The target is the B30.2/SPRY domain of rat Ret finger protein-like 4A. Its site consists of an extended stretch near the amino terminus, together with neighbouring strands and acidic loops, and the binder is an 84-residue minibinder. All structures and outcomes here are computed, so statements about binding describe predicted interface quality and rest on no experiment.

Target sequence: EPQLNFILTMDPSMKIFQVNMILDVDTAQNNLIISEDLRSVYHTSQTQDRKKCAERFDPSPCVLGSSRFTSGCHYWEVVVGTSKEWDIGICKESINRQEVVYLSEKKGFWTVGVRNEEVYAASTDPLTVLLVNPRLHRVGIFLDLLEKSVSFWDLGDGSHIYTFLEIPDTEPFRPFFSPANTYPDEEQVISICPVMNPS

Starting binder: MRLLILGRARTNTGDRLIFFLDEDENVWVRINDRPVIPLSEFAEYYGVKPEEMRRRRGSRIRAILELTMPDGRVQDLVFFKRLQ

Modelled complex:
């Protein structure tokens, strides 16, 4: 018999703030494959031939979204599908991209992800283990710079996943994506959802 | 009485919940399609002990509803609301 539990559900009005973003290829680590529409990413053992760029992650398999957030509210959706490992969220503009990435609030990352195929966690220090529906397929991310928070929502049923409170407001934030890299070439894809009903 | 939606939730047993604030910032709850009830009646219905904590910053409120469950577990429901 299940114990009583209350689950916050997403406010539908968050979708009004949906941003139309793509992946920023100049930031993509060279073992990441990015789709033609610039919305999907996965990891490969084949190093890509891209021009040198100070903005590119190396060696960590990370890429940023094209948006740069300084004020207001912003919403985006990520299909994680059946991917076994991923991290998504936001990071500070000023993070060091030319070193191994350590995902924590102290290092300027506010992320939710899954590791070892089963352990969902938020990037707190120490990390916070999350109780998430194992059928999680699509995640909504809501950045509220007025409340200084970023929240994560399971779009399968609208359930709350996690909220970071008291995020700093000292510099711009970028959307952050890191696909699975344990099994290169298995095309464990994560994708930014396009805005479906632009007005 | 005017009620402003504070946030939404559900239970793992299938109830749908909407939390409201009135003009005096008292909390009211609708369980499924039933009439809106005060927080005290919501608490009695589920056997929970609520504690409200608010942090007001200008026209915005961070409301925390700390629920002590019948088995002693504590669960926080965090709401954000713009009053303008």
């Amino acid at each position: 018999e299940p114990q009583l539990n209350f689950i916050l559900t997403m406010d539908p009005s968050m979708k009004i703030f949906q941003v139309n973003m793509i992946l920023d290829v100049d930031t993509a680590q060279n073992n990441l494959i990015i789709s033609e529409d610039l919305r999907s990413v996965y990891h490969t053992s084949q190093t890509q031939d891209r021009k040198k760029c100070a903005e590119r992650f190396d060696p960590s398999p990370c890429v940023l979204g094209s948006s740069r957030f300084t004020s207001g509210c912003h919403y985006w959706e990520v299909v994680v599908g059946t991917s076994k490992e991923w991290d998504i969220g936001i990071c500070k503009e000023s993070i060091n991209r030319q070193e191994v990435v350590y995902l924590s609030e102290k290092k300027g990352f506010w992320t939710v992800g899954v590791r070892n195929e089963e352990v969902y966690a938020a990037s707190t220090d120490p990390l916070t283990v999350l109780l998430v529906n194992p059928r999680l397929h699509r995640v909504g991310i809501f950045l509220d710079l007025l409340e200084k928070s970023v929240s994560f929502w399971d779009l399968g049923d609208g359930s709350h996943i996690y909220t970071f409170l008291e995020i700093p407001d000292t510099e711009p934030f970028r959307p952050f994506f890191s696909p699975a890299n344990t099994y290169p070439d298995e095309e464990q894809v994560i994708s930014i959802c396009p805005v479906m009903n632009p007005s | 009485m005017r009620l402003l939606i504070l946030g939404r939730a559900r239970t793992n047993t299938g109830d749908r919940l909407i939390f409201f604030l009135d003009e005096d910032e008292n909390v009211w709850v609708r369980i499924n399609d039933r009439p809106v009830i005060p927080l005290s009646e919501f608490a009695e219905y589920y056997g929970v002990k609520p504690e409200e904590m608010r942090r007001r910053r200008g026209s915005r409120i961070r409301a925390i509803l700390e629920l002590t469950m019948p088995d002693g577990r504590v669960q926080d429901l965090v709401f954000f609301k713009r009053l303008q």

Initially, the binder's first strand pairs with the target's amino-terminal stretch, and several binder side chains surround target F6. Each mutant is made from, and compared with, the best design so far, called the incumbent.

## R60Y and D71Q

Were the binder to take on R60Y and D71Q, the predicted result would be a large loss of binding. Tyrosine cannot reproduce the salt bridge from binder R60 to target E147, and glutamine removes the charge from a hydrogen-bond partner of target Q3. The mutant cannot be placed reliably, so these explanations remain inferences.

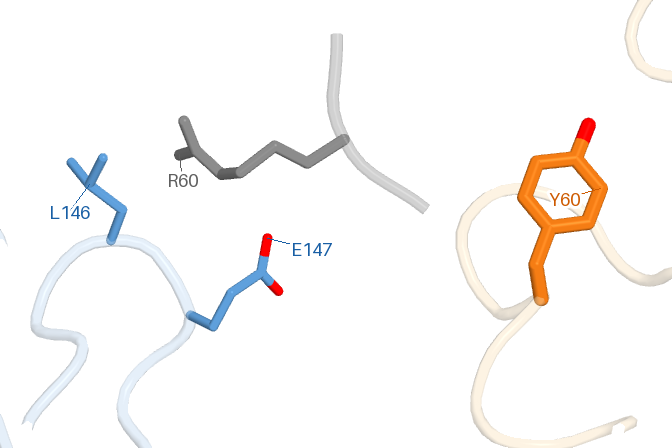
R60Y is overlaid on the earlier pose beside target L146 and E147, with the old side chain gray, the new one orange and target residues blue. In every panel, a dashed line is a polar contact in that particular model; some don't hold up in repeat predictions, and the text doesn't count them.

## V36P and L67F

Bearing V36P and L67F, the binder is predicted to bind less strongly. Its loop position 36 makes no lasting target contact either way, while phenylalanine at 67, in strand 5, meets target F6 as leucine does. Salt bridges to target E147 and E166 disappear, perhaps through an indirect adjustment of the fit.

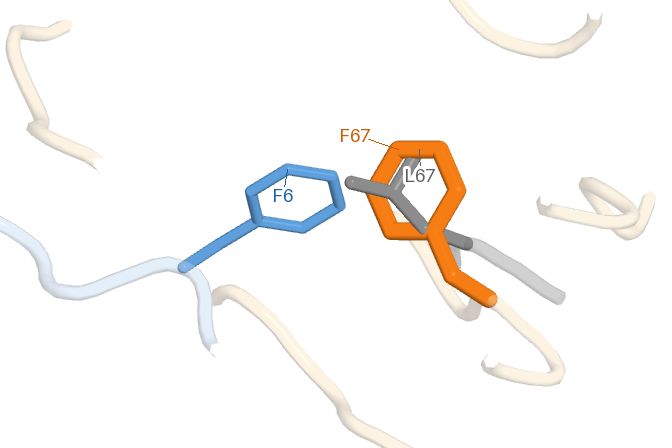
L67F is shown beside target F6.

## L17G and R82F

If L17G and R82F are made, predicted binding stays about level, and neither is retained. Glycine removes the contact between binder strand 2 and target F6, whereas position 82 in strand 6 goes from grazing target L146 to resting against target F17. The loss and gain may offset each other.

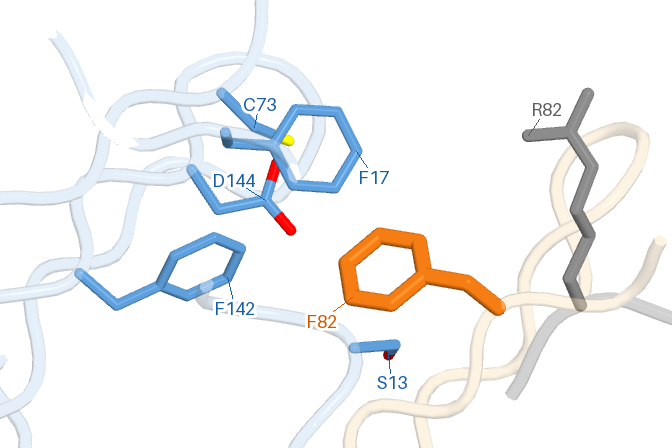
R82F is shown with the old binder overlaid on the new pose, near target S13, F17, C73, F142 and D144.

## N12D and M69F

Modelled binding after N12D and M69F is worse than the incumbent's. Aspartate at binder loop position 12 still hydrogen-bonds to target N5, but loses target L4 and the bond to the target Q3 backbone, plausibly because its side chain lacks asparagine's donor. In strand 5, binder F69 preserves methionine's packing with target L4 and F6. Salt bridges to target E147 and E166 also lapse.

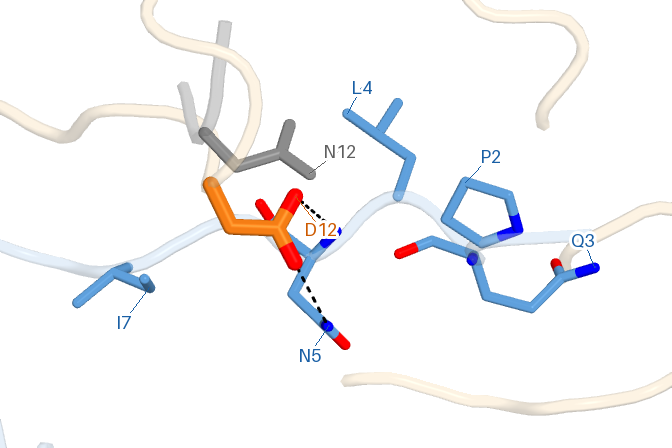
N12D is shown among target P2, Q3, L4, N5 and I7.

## T11F and N12L

The predicted affinity of the mutant with T11F and N12L sinks far below the incumbent's. No dependable pose emerges. Phenylalanine may be too bulky where binder T11, in strand 1, meets target L4 and F6, and leucine cannot make asparagine's side-chain hydrogen bonds to the target backbone.

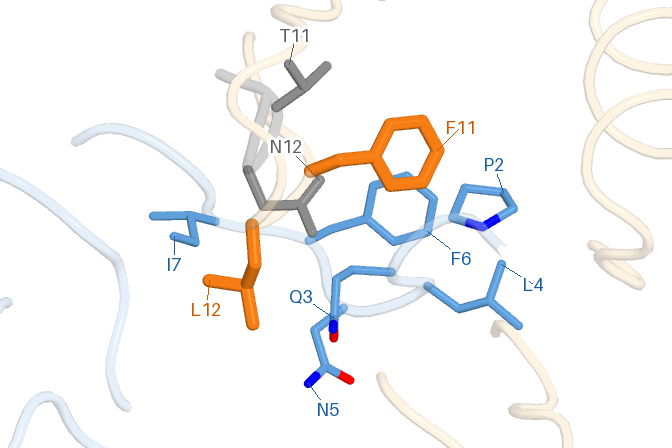
T11F and N12L are shown along target residues P2 to I7.

## F42Y and Q75K

Were the binder to acquire F42Y and Q75K, a large loss of binding would be expected. Both positions, in helix 1 and strand 6 respectively, still contact target F6, although lysine gives up glutamine's hydrogen bond to target N5. Binder Y46 and V48 leave target F6, suggesting disturbed packing around that ring.

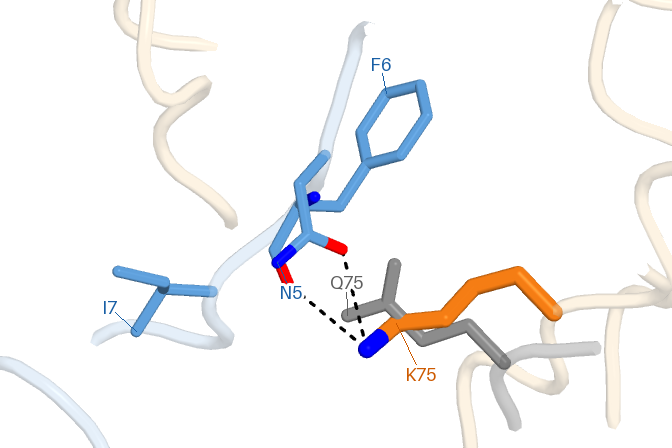
Q75K is shown beside target N5, F6 and I7.

## Q75R and L77K

Carrying Q75R and L77K, the binder binds less strongly in the prediction. These strand 6 positions originally engage target N5, F6 and L8, but neither new side chain holds a contact, and the pose shifts. A charge probably suits the hydrophobic surface beneath binder L77 poorly.

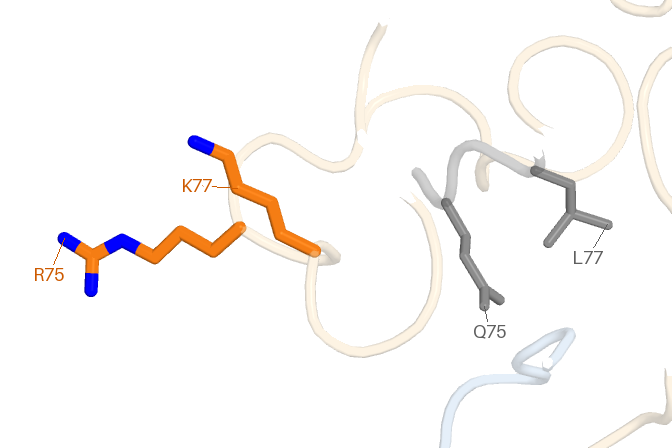
Q75R and L77K are shown with the old binder overlaid on the new pose and no target residue near enough to draw.

## N12F and R60L

If N12F and R60L are introduced, computed binding falls sharply. The complex is too uncertain for its contacts to be read. Both substitutions remove polar groups, the amide that bonds to the backbone of target Q3 and N5 and the charge that pairs with target E147, and either loss could matter.

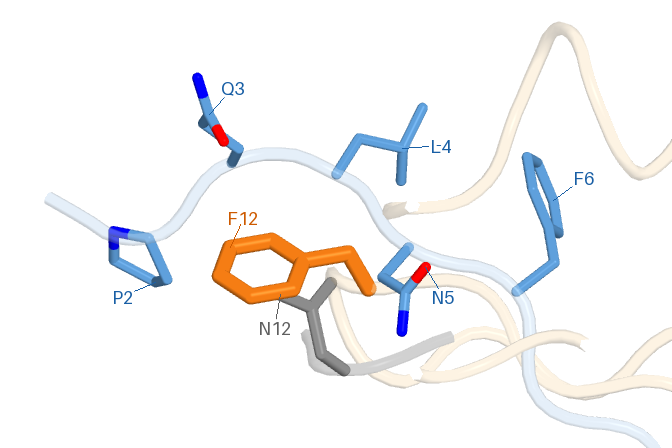
N12F is overlaid on the earlier pose beside target residues P2 to F6.

## Q75K and V78I

Predicted binding after Q75K and V78I is far better than the incumbent's, and both are carried forward. In strand 6, binder V78 only brushes target L8, whereas the larger isoleucine packs against target T163 and L165. Binder K75 loses glutamine's hydrogen bonds, while binder R55 gains a salt bridge to target E147 and binder F80 reaches target S149. The added packing is a plausible explanation, although neither substitution is tested alone.

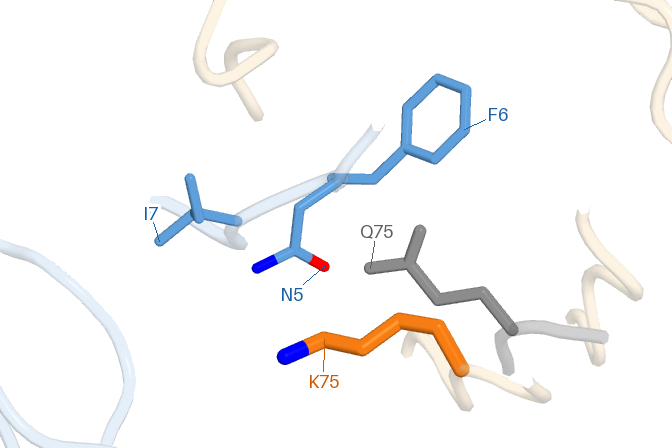
Q75K is shown near target N5, F6 and I7.

## A9L and T11S

With A9L and T11S, modelled affinity drops far below that of the new incumbent. In binder strand 1, leucine turns alanine's glancing contacts into packing with target F6 and I7, but serine loses threonine's contact with target L4. The intervening binder R10 loses its hydrogen bond to target S159, so extra bulk may unsettle the paired strand.

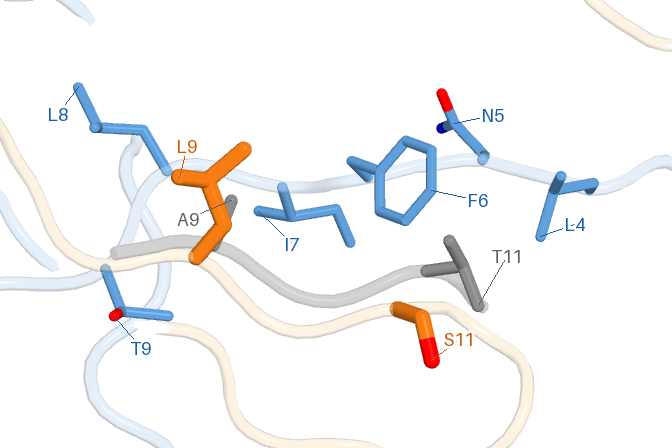
A9L and T11S are shown along target residues L4 to T9.

## R62P and I78Y

Adopting R62P and I78Y would bring a large predicted loss of binding. Proline removes the salt bridge from binder R62 to target E166 and, lacking a backbone NH, may distort strand 5. Tyrosine keeps isoleucine's contact with target L165 but not T163. Binder R55 and R60 also lose their salt bridges.

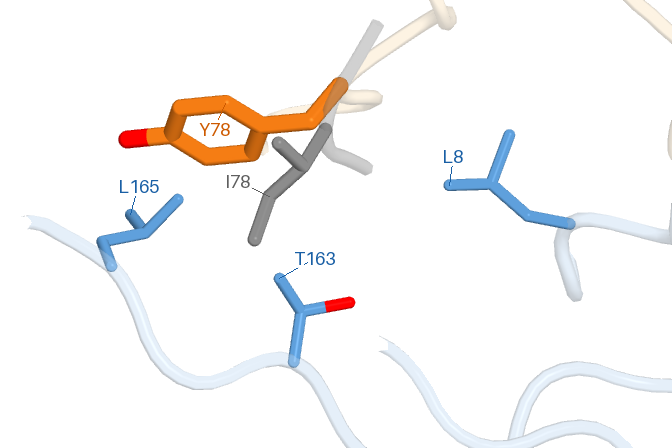
I78Y is shown beside target L8, T163 and L165.

## Y46K and F79L

Bearing Y46K and F79L, the binder is expected to bind much less strongly. In the incumbent, Y46 of helix 1 covers target L4 and F6, and F79 of strand 6 lies against target L8. Removing both rings probably weakens this hydrophobic cover, though the mutant yields no trustworthy pose to confirm it.

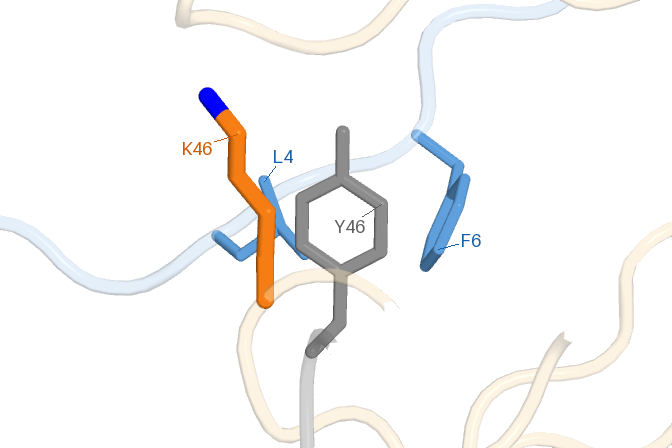
Y46K is shown beside target L4 and F6.

## A63V and M69F

If A63V and M69F are made, predicted binding goes up, and this mutant becomes the incumbent. Both lie in binder strand 5, where position 63 has no persistent target contact before or after. Binder M69 by now touches only target F6, while phenylalanine spans target L4 as well. This broader packing may help, in which case the earlier decline with M69F would reflect N12D or the different background.

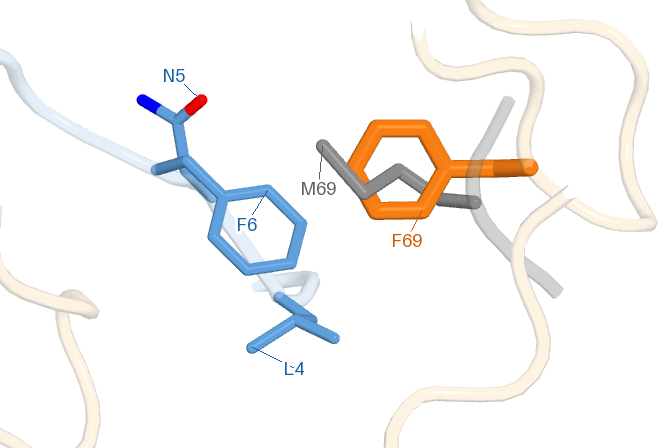
M69F is shown beside target L4, N5 and F6.

## R8A and D71L

Computed binding after R8A and D71L is far worse than the incumbent's. The binder has no reliable placement. Leucine cannot replace the hydrogen bond from binder loop residue D71 to target Q3. Binder R8, in strand 1, bonds to target T9 through its backbone, which alanine retains, so that contact explains no cost of R8A.

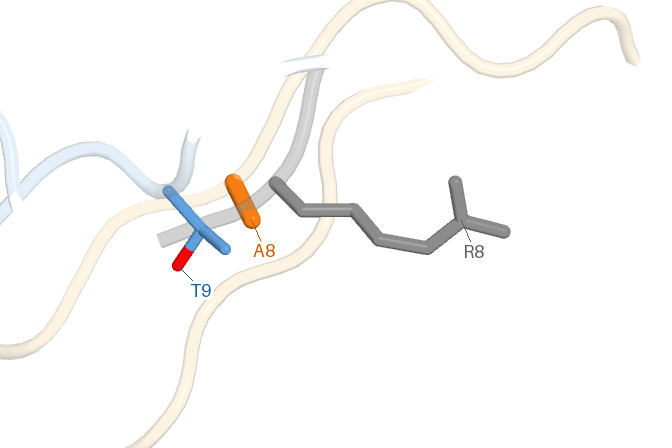
R8A is overlaid on the earlier pose beside target T9.

## F42Y and R62N

The predicted affinity of the mutant with F42Y and R62N falls far below the incumbent's. Binder position 62 trades its salt bridge with target E166 for a hydrogen bond to target E147. Tyrosine still meets target F6, but both mutants containing F42Y fare badly, hinting that its hydroxyl is poorly accommodated.

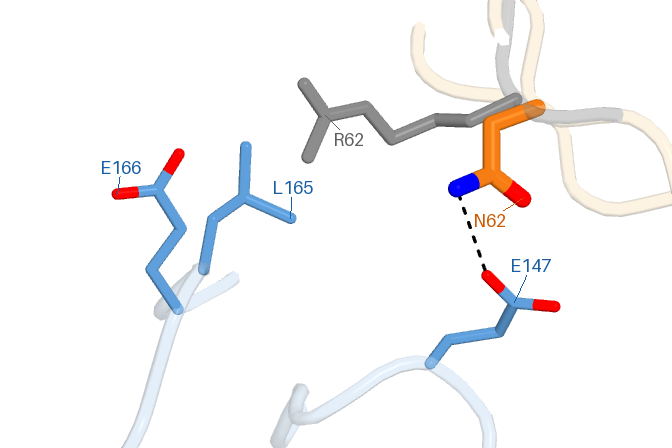
R62N is shown near target E147, L165 and E166.

## A9Q and R62L

Were the binder to take on A9Q and R62L, modelled binding would weaken greatly. Glutamine extends alanine's packing with target L8 to target I7 and hydrogen-bonds to the backbone of both. However, leucine abandons the salt bridge to target E166, and binder R10 again loses its bond to target S159. These losses may outweigh the new contacts.

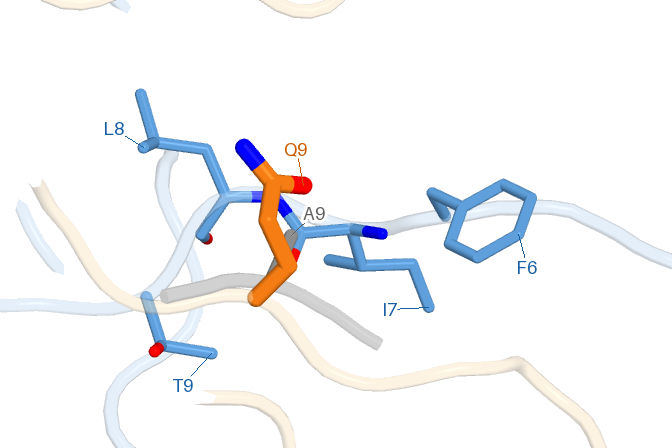
A9Q is shown along target residues F6 to T9.

## F42D and K75A

With F42D and K75A, the binder is predicted to bind far less strongly. Aspartate gives up phenylalanine's packing against target F6, and alanine loses the hydrogen bond that the incumbent's K75 makes to that residue's backbone. Releasing both the ring and the backbone of target F6 probably accounts for the decline.

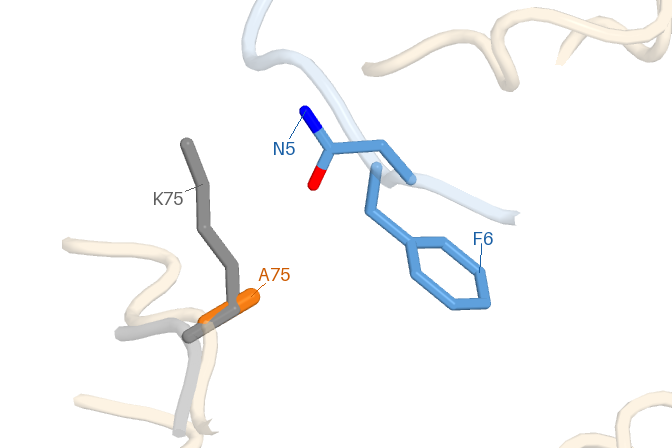
K75A is shown beside target N5 and F6.

## The resulting design and the target's preferences

The best design carries A63V, M69F, Q75K and V78I. Its interface is modelled with confidence, and its predicted binding is far better than that of the starting binder.

Final binder: MRLLILGRARTNTGDRLIFFLDEDENVWVRINDRPVIPLSEFAEYYGVKPEEMRRRRGSRIRVILELTFPDGRVKDLIFFKRLQ

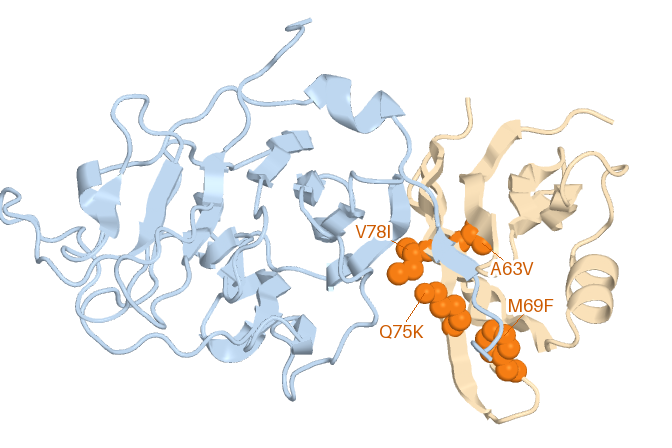
The final complex is shown with the target pale blue, the binder pale orange and side chains that differ from the start as orange spheres.

Because substitutions come in pairs, preferences at single positions are inferred. The predictions favor a hydrophobic enclosure for target L4, F6 and L8, built from aromatic binder residues at 42, 46, 69 and 79 and leucines at 67 and 77, with isoleucine at 78 reaching target T163 and L165. Along the binder's pairing strand and adjoining loop, they favor a small A9, R10 facing target D157 and S159, threonine at 11 and the amide of N12. Binder arginines at 55, 60 and 62 complement target E147 and E166, while binder D71 hydrogen-bonds to target Q3 and binder K75 to the backbone of target F6.

The predictions disfavor designs that put charge at binder positions 42, 46 or 77, tyrosine at 42 or 78, or bulk at 9, 11 or 12, as well as those that replace R60 or R62.